Q: What is the target, and where does the binder sit on it? These are the starting sequences.

Target: MDNKEKEIADKLLLALNQIRKIKFHPKHVDGITHAEMMLLVCIQKSLEVEEGGVKVSQLSKRLKIASPTVTQQINSMEKNGFVERSMDLNDRRVVRVHITEKGDELLKKAEKNFWKFIEGLIEYMGNEKSEKFAELLLDLADYMNKQHNQ

Starting binder: SSRAKVFAVALVPLLLPAYFSYEPVMNLLDAIAKEGDEEAYDEAADLANRHYAELDEEEAEEEEQ

Folding the sequences together gives this model.
């Protein structure tokens, strides 16, 4: 590796590490942890194909999280009003989880805030830099795909 | 391919605020599951779970200050 390549590598590593260190991950103030938010998204996606509610065992398997941990997270989210339980209509020993209106509003708020962040980024960088940034990210993705296939 | 998607699961939280990363990460996990690569799925899920657990631990420590 020549000196110029080493300088470029150092700049890339510095930039990536600086982004990682940014406390841009603010504490979730809506009474939900990051792990619980991930579980809530998993429930939402599971309900797209299973409208009758999602079993704890399905969530545990899908996220690779132990069932007692999933149950604890559901207890916390139910206490805060984001989800609710019901017994399965065909088997009363089976508990199914649904998202409440409050939980659905939280998920919609997260999506809306995501798009506001993207809009703010484009406004800050400007259209030209934003387009170039997207092109460079696609170039990186192409490189990674080639390395994976080799 | 599943390996590229495992790498993406590690990369997405680096590039996005955690508050916005949940759905893209879940979408990547679903794509790996659709390919049937169980080992890749386990690796990707572990990476995602550890990332969010670390953020929660960091936030809990900040509250104790």
């Amino acid at each position: 590796m020549d000196n110029k390549e080493k300088e470029i590598a150092d700049k890339l590593l510095l930039a990536l590490n600086q982004i990682r260190k940014i406390k841009f991950h603010p504490k979730h103030v809506d009474g939900i942890t990051h792990a619980e938010m991930m579980l809530l998204v998993c429930i939402q996606k599971s309900l797209e194909v299973e409208e009758g509610g999602v079993k704890v065992s399905q969530l545990s398997k899908r996220l690779k999280i132990a069932s007692p941990t999933v149950t604890q997270q559901i207890n916390s989210m139910e206490k805060n009003g984001f989800v609710e339980r019901s017994m399965d209509l065909n088997d009363r020993r089976v508990v199914r989880v649904h998202i409440t209106e409050k939980g659905d509003e939280l998920l919609k708020k997260a999506e809306k805030n995501f798009w506001k962040f993207i809009e703010g980024l484009i406004e800050y960088m400007g259209n030209e830099k934003s387009e170039k940034f997207a092109e460079l990210l696609l170039d990186l993705a192409d490189y990674m795909n080639k390395q994976h296939n080799q | 391919s599943s390996r590229a998607k495992v790498f993406a699961v590690a990369l997405v939280p680096l590039l996005l605020p955690a508050y916005f990363s949940y759905e893209p990460v879940m979408n990547l996990l679903d794509a790996i599951a659709k390919e049937g690569d169980e080992e890749a799925y386990d690796e990707a899920a572990d990476l995602a779970n550890r990332h969010y657990a670390e953020l929660d631990e960091e936030e809990a420590e900040e509250e104790e200050q």

A: The target is a MarR/EmrR family transcriptional regulator from Clostridium. Its site is mostly helical, with nonpolar residues such as M38, V41, F114 and F117 alongside H34 and the positively charged K45, R62 and K64. The 65-residue minibinder has three helices: the first lies by target M144 and H148, the second covers the nonpolar surface, and the third runs from target K64 to H34. All structures and binding effects discussed here are computed predictions, not measurements.

Q: What does the binder mutation D56S do?

A: Predicted affinity falls sharply. In helix 3, D56 rests against target T33 and H34 and hydrogen-bonds to the backbone of H34 and A35. With serine, the binder cannot be placed reliably. A shorter, uncharged side chain probably cannot sustain those bonds. The starting design remains the incumbent, the best so far and the basis for the next candidate.

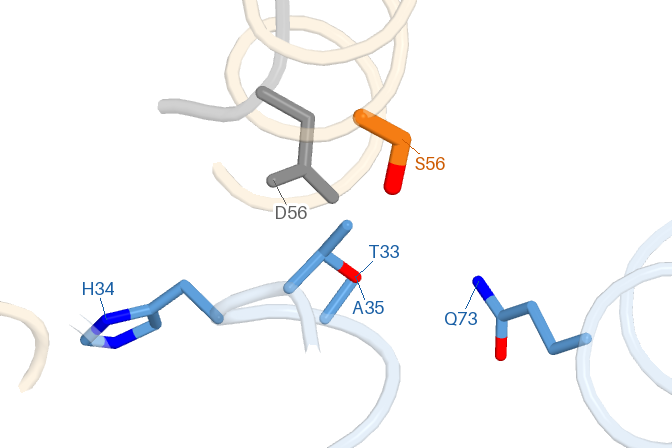
D56S is shown with the old side chain in gray, the new one in orange, and target T33, H34, A35 and Q73 in blue. These views use one predicted model apiece and draw its polar contacts as dashes; the text counts only contacts that most of the models share.

Q: How about L15K+M26A+E59Q?

A: Computed binding goes down. Binder L15 only grazes target L137, but M26 nestles among target M38, V41, C42, K45 and R62, and E59 hydrogen-bonds to target H34. The candidate has no dependable modelled position. Losing methionine's bulk is a plausible cause, though the three effects cannot be separated.

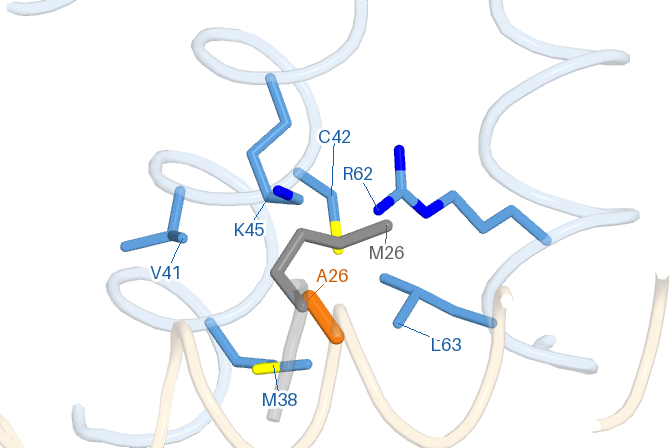
M26A is shown among target M38, V41, C42, K45, R62 and L63.

Q: And R3M+D30K+Y52F?

A: It is a much poorer predicted binder, and its placement is uncertain. In the incumbent, R3 touches target H148, D30 forms salt bridges with target K45 and R62, and Y52 lies against target H34 and M38. A lysine at position 30 would face two positive charges, so repulsion may contribute, as may the other mutations.

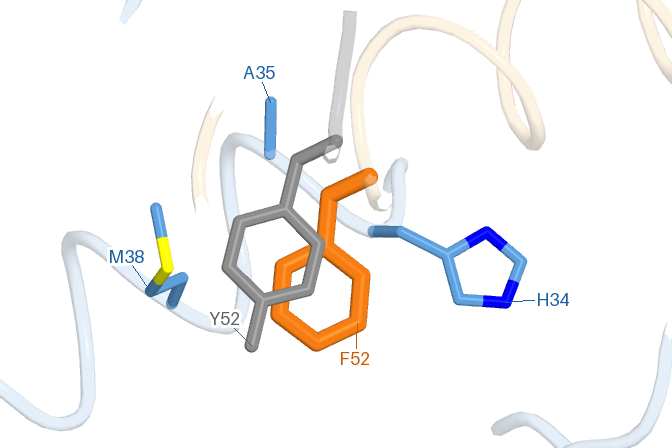
Y52F appears beside target H34, A35 and M38.

Q: What happens with L16G?

A: Predicted affinity is about unchanged, so the incumbent stays. L16, in the loop after helix 1, contacts target F114. Glycine only brushes target F24 and F117, and binder F20 loses contact with target N113. The leucine's packing seems dispensable here.

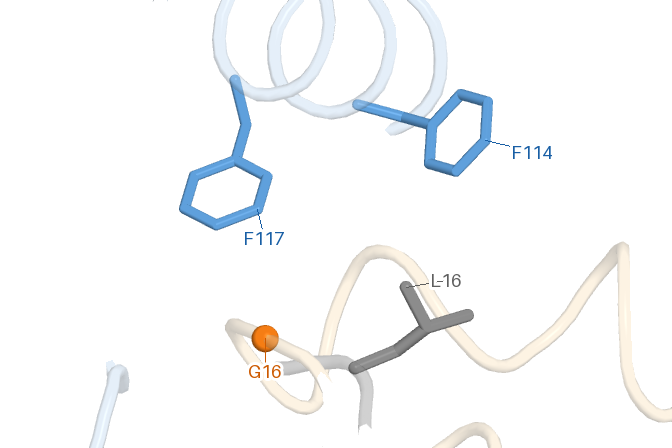
L16G is drawn with target F114 and F117.

Q: What about E23F?

A: Predicted affinity rises, and this candidate becomes the incumbent. The helix 2 glutamate hardly reaches target V41, whereas phenylalanine settles against target V41, L107, A110 and E111. An aromatic ring likely suits this largely nonpolar patch better than a carboxylate, especially beside the target's own glutamate. The gain comes even though binder V25 loses contact with target M38.

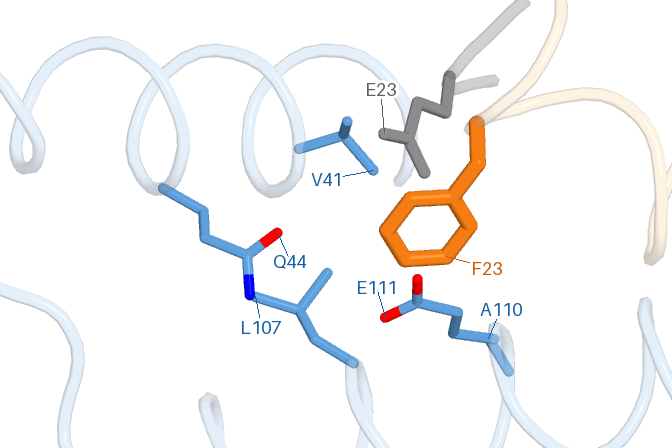
E23F is shown with target V41, Q44, L107, A110 and E111.

Q: With F23 in place, what does A18T+Y19R+D56E do?

A: It scores below the incumbent. T18 makes fuller contact with target H34 than alanine does, while R19 trades tyrosine's contacts with target A110 and N113 for P26. E56 keeps the bond to the target's H34 backbone and adds one to H28, but loses that to A35. Binder E62 also loses its salt bridge to target K23. The longer acid may fit the backbone less well, but no single mutation can be blamed.

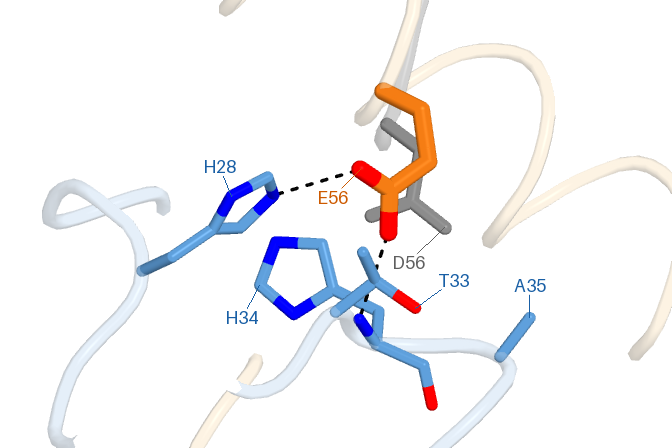
D56E appears with target H28, T33, H34 and A35.

Q: How does D42E fare?

A: Computed binding holds level, and the mutation is not kept. Either acid at this helix 3 position forms a salt bridge with target K64. Glutamate adds some packing, and binder E38 also pairs with that lysine, but further partners for an already paired charge seem to add little.

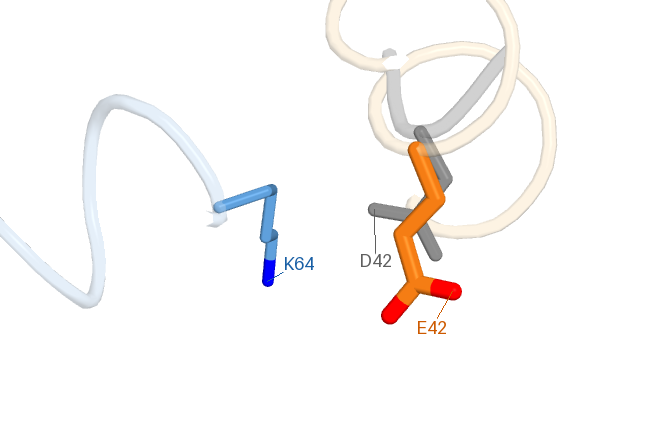
D42E is drawn beside target K64.

Q: And R3S?

A: It scores about the same as the incumbent, which stays. In helix 1, R3 both touches and hydrogen-bonds to target H148. Serine keeps the contact without the bond, suggesting that this bond contributes little.

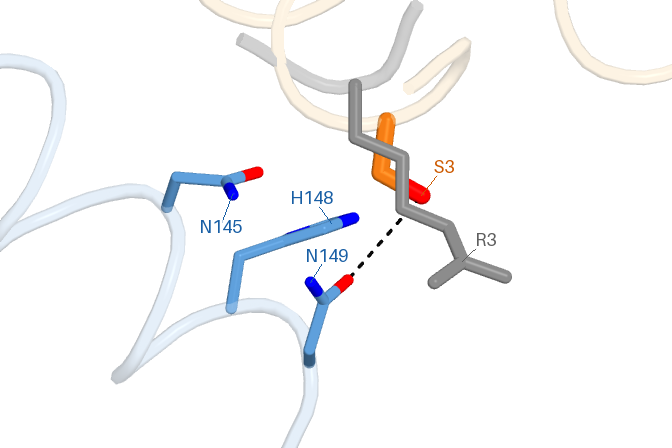
R3S is shown near target N145, H148 and N149.

Q: What does Y22K do?

A: Predicted affinity falls. Like tyrosine, lysine at this helix 2 position hydrogen-bonds to target H34 and lies against H34, M37 and M38. However, binder Y19 loses contact with target N113, and binder F20 with target F24. A rigid ring may fill the space and support its neighbors better than a flexible, charged chain next to two methionines.

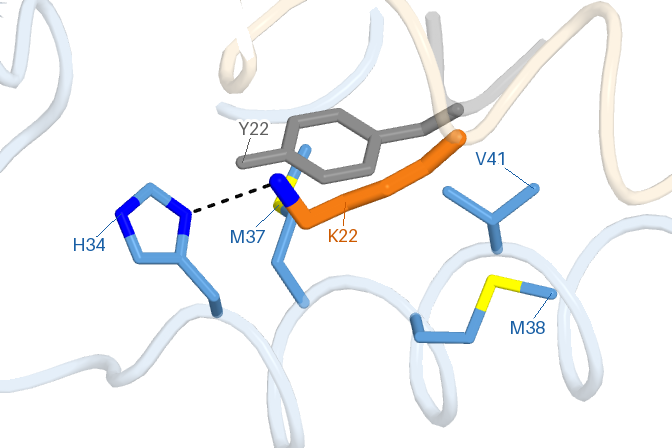
Y22K appears among target H34, M37, M38 and V41.

Q: What about A4S?

A: Predicted affinity stays much the same, so A4 remains. The helix 1 alanine scarcely meets target N145, while serine contacts it and forms a hydrogen bond. That bond may merely replace those both groups would make with water.

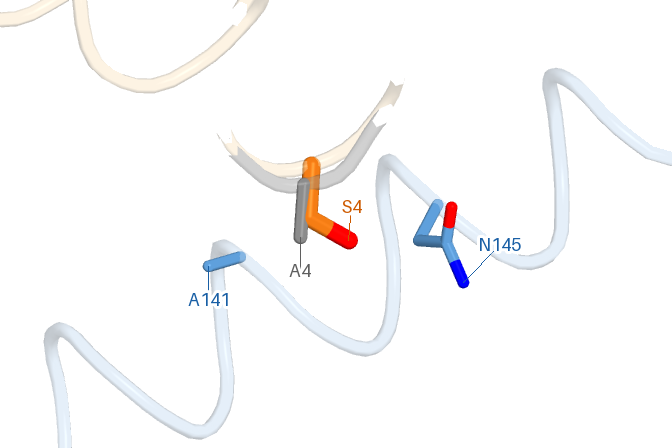
A4S is drawn with target A141 and N145.

Q: How does F20L compare?

A: It is a better predicted binder, so L20 joins F23 in the incumbent. In helix 2, F20 touches target F24, N113, F114 and F117, and leucine keeps only N113 and F117. Binder V25 regains target M38, while binder Y19 loses target N113 and binder E62 loses its bridge to target K23. The smaller side chain may let the helix seat more comfortably, but the contacts alone do not explain the gain.

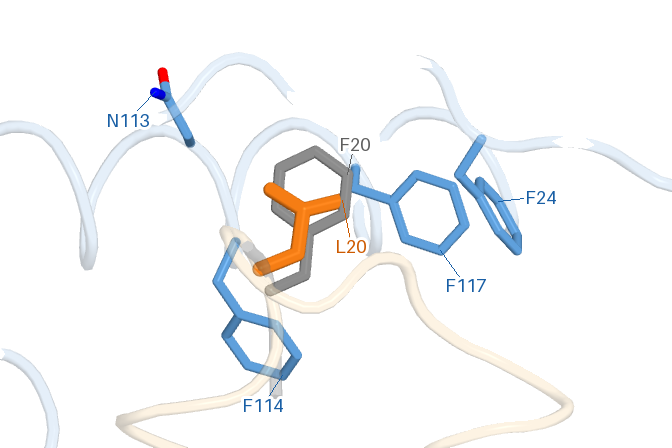
F20L is shown with target F24, N113, F114 and F117.

Q: What happens with N27D?

A: Computed binding is essentially unchanged, and N27 stays. Its hydrogen bond from helix 2 to target K45 becomes a salt bridge, and binder R3 adds packing against target H148. The cost of drawing water away from the new charge may offset the attraction.

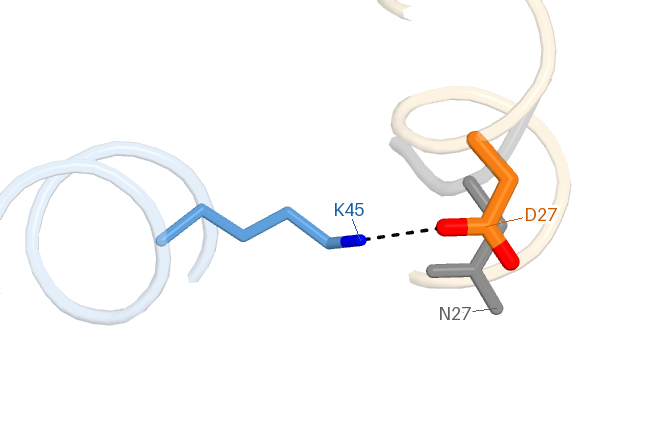
N27D appears beside target K45.

Q: And A18S?

A: This candidate scores below the incumbent. A18, at the start of helix 2, now sits against target H34, which serine only skims. Binder V25 loses target M38, and although other contacts appear, including binder L16 with target F114, they do not compensate. A hydroxyl may be less welcome here than a plain methyl group.

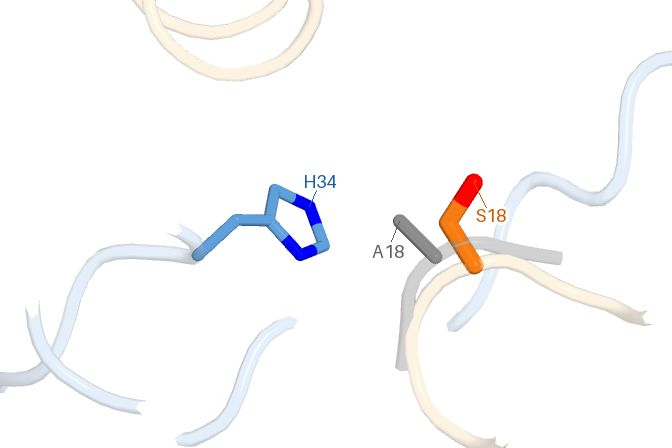
A18S is drawn next to target H34.

Q: What does P17M do?

A: Computed binding goes down. The loop proline rests on target F24, whereas methionine finds no lasting partner and the binder shifts. New contacts form, such as binder S21 with target F114, but binder Y19 loses target K27, binder L20 loses target N113, and R3 loses its bond to target H148. Proline's rigidity probably helps set the turn into helix 2.

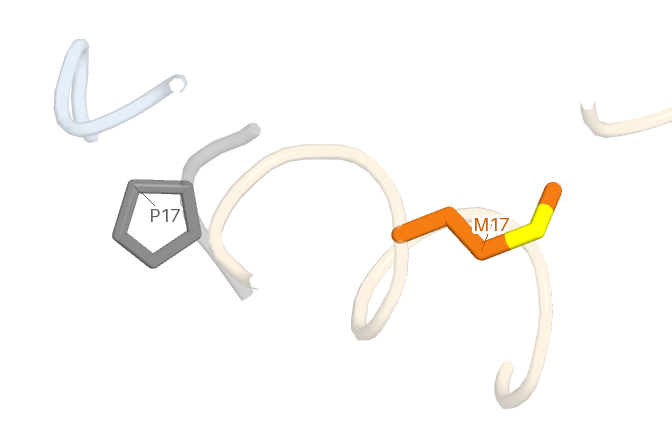
P17M is shown with the old binder laid onto the new pose and no target residue close enough to draw.

Q: What about Y52F on its own?

A: Predicted affinity falls. Both rings lie against target H34 and M38, so the contacts offer no clear reason, though the comparison implies that the hydroxyl matters. This mutation may therefore share responsibility for the earlier R3M+D30K+Y52F result.

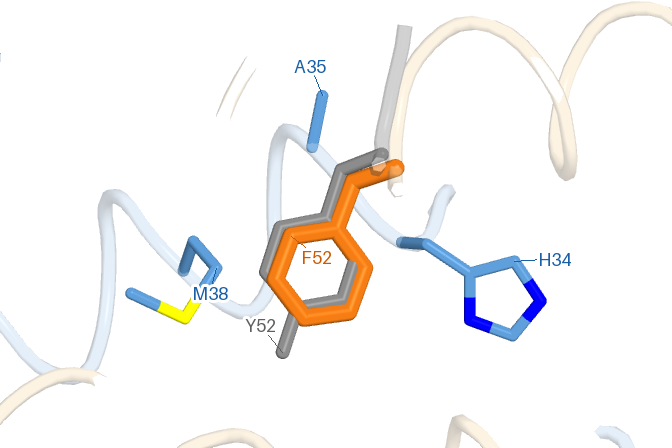
Y52F is shown with target H34, A35 and M38.

Q: How does P13I+M26F+K34E fare?

A: Computed binding goes up, and all three mutations enter the incumbent. F26 keeps methionine's contacts with target M38, V41, C42, K45 and R62, and adds L63. Binder positions 13 and 34 make no consistent target contact before or after. Elsewhere, binder L16, Y19 and E38 pick up target F114, F24 and K64 respectively, while binder N27 and D30 lose their polar links to target K45. Fuller packing at position 26 would also fit the decline of the candidate containing M26A, but neither case isolates it, and the other mutations could act through the binder's shape or charge.

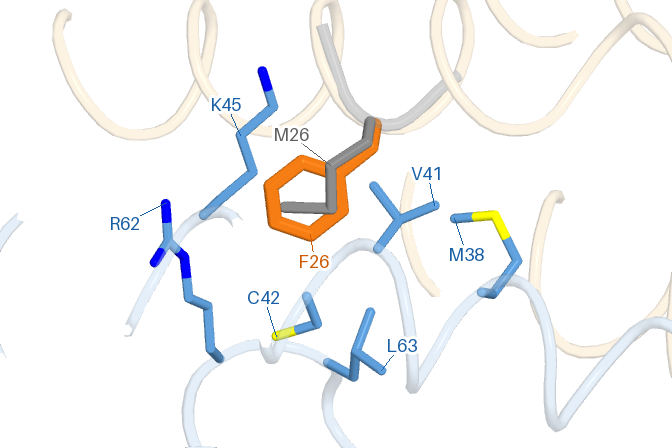
M26F appears among target M38, V41, C42, K45, R62 and L63.

Q: What happens with L29G?

A: It scores roughly level with the incumbent and is not adopted. In helix 2, L29 only grazes target M38, and glycine has no stable contact. Binder N49 gains a bond to the backbone of target K64, while binder L16 loses target F114. Position 29 seems peripheral to the interface.

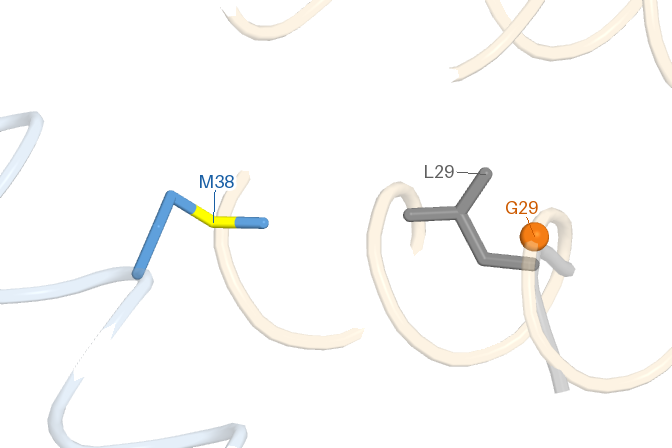
L29G is drawn near target M38.

Q: And R3S on this incumbent?

A: Again, predicted affinity is about unchanged, and R3 stays. This time serine keeps the hydrogen bond to target H148 and also rests against it. A long, charged side chain appears unnecessary in either background.

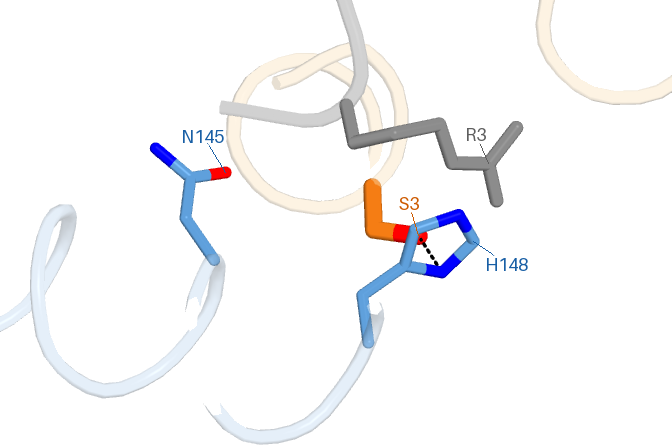
R3S is shown with target N145 and H148.

Q: Which design comes out best overall?

A: The one carrying P13I+F20L+E23F+M26F+K34E, a far better predicted binder than the start, with a confidently modelled interface.

Its sequence is: SSRAKVFAVALVILLLPAYLSYFPVFNLLDAIAEEGDEEAYDEAADLANRHYAELDEEEAEEEEQ

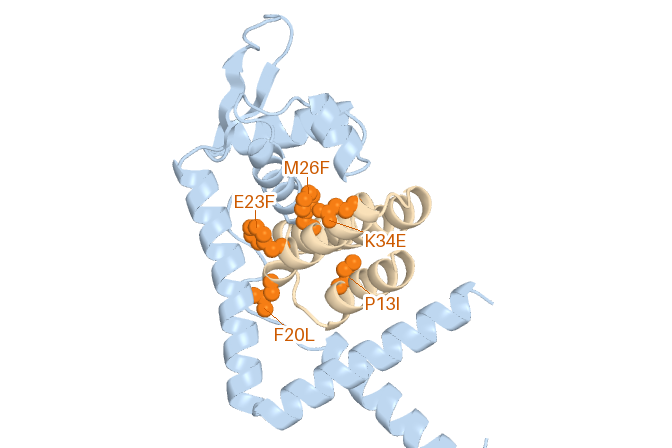
The whole final complex is shown with the target in pale blue, the binder in pale orange, and side chains that differ from the start as orange spheres.

Q: What does this target want from a binder?

A: The predictions favor a largely nonpolar face on helix 2. That means phenylalanine at 23 against target V41, L107 and A110, tyrosine at 22 against target H34, M37 and M38, and leucine rather than phenylalanine at 20, by target F117. A bulky nonpolar residue at 26 also looks suitable, though that evidence comes from combined mutations. Leading into this face, they favor proline at 17 and alanine at 18.

On helix 3, they favor tyrosine at 52 and aspartate at 56, which bonds to the backbone of target H34 and A35. Binder acids at 30, 38 and 42 complement target R62 and K64, although extra salt bridges bring no clear predicted gain. Binder positions 3, 4, 16, 27, 29 and 42 tolerate the substitutions tried.

The predictions argue against shrinking binder D56 to serine, removing the hydroxyl of Y52, or placing methionine at 17, serine at 18 or lysine at 22. More tentatively, they also disfavor a small residue at 26 and a positive charge at 30.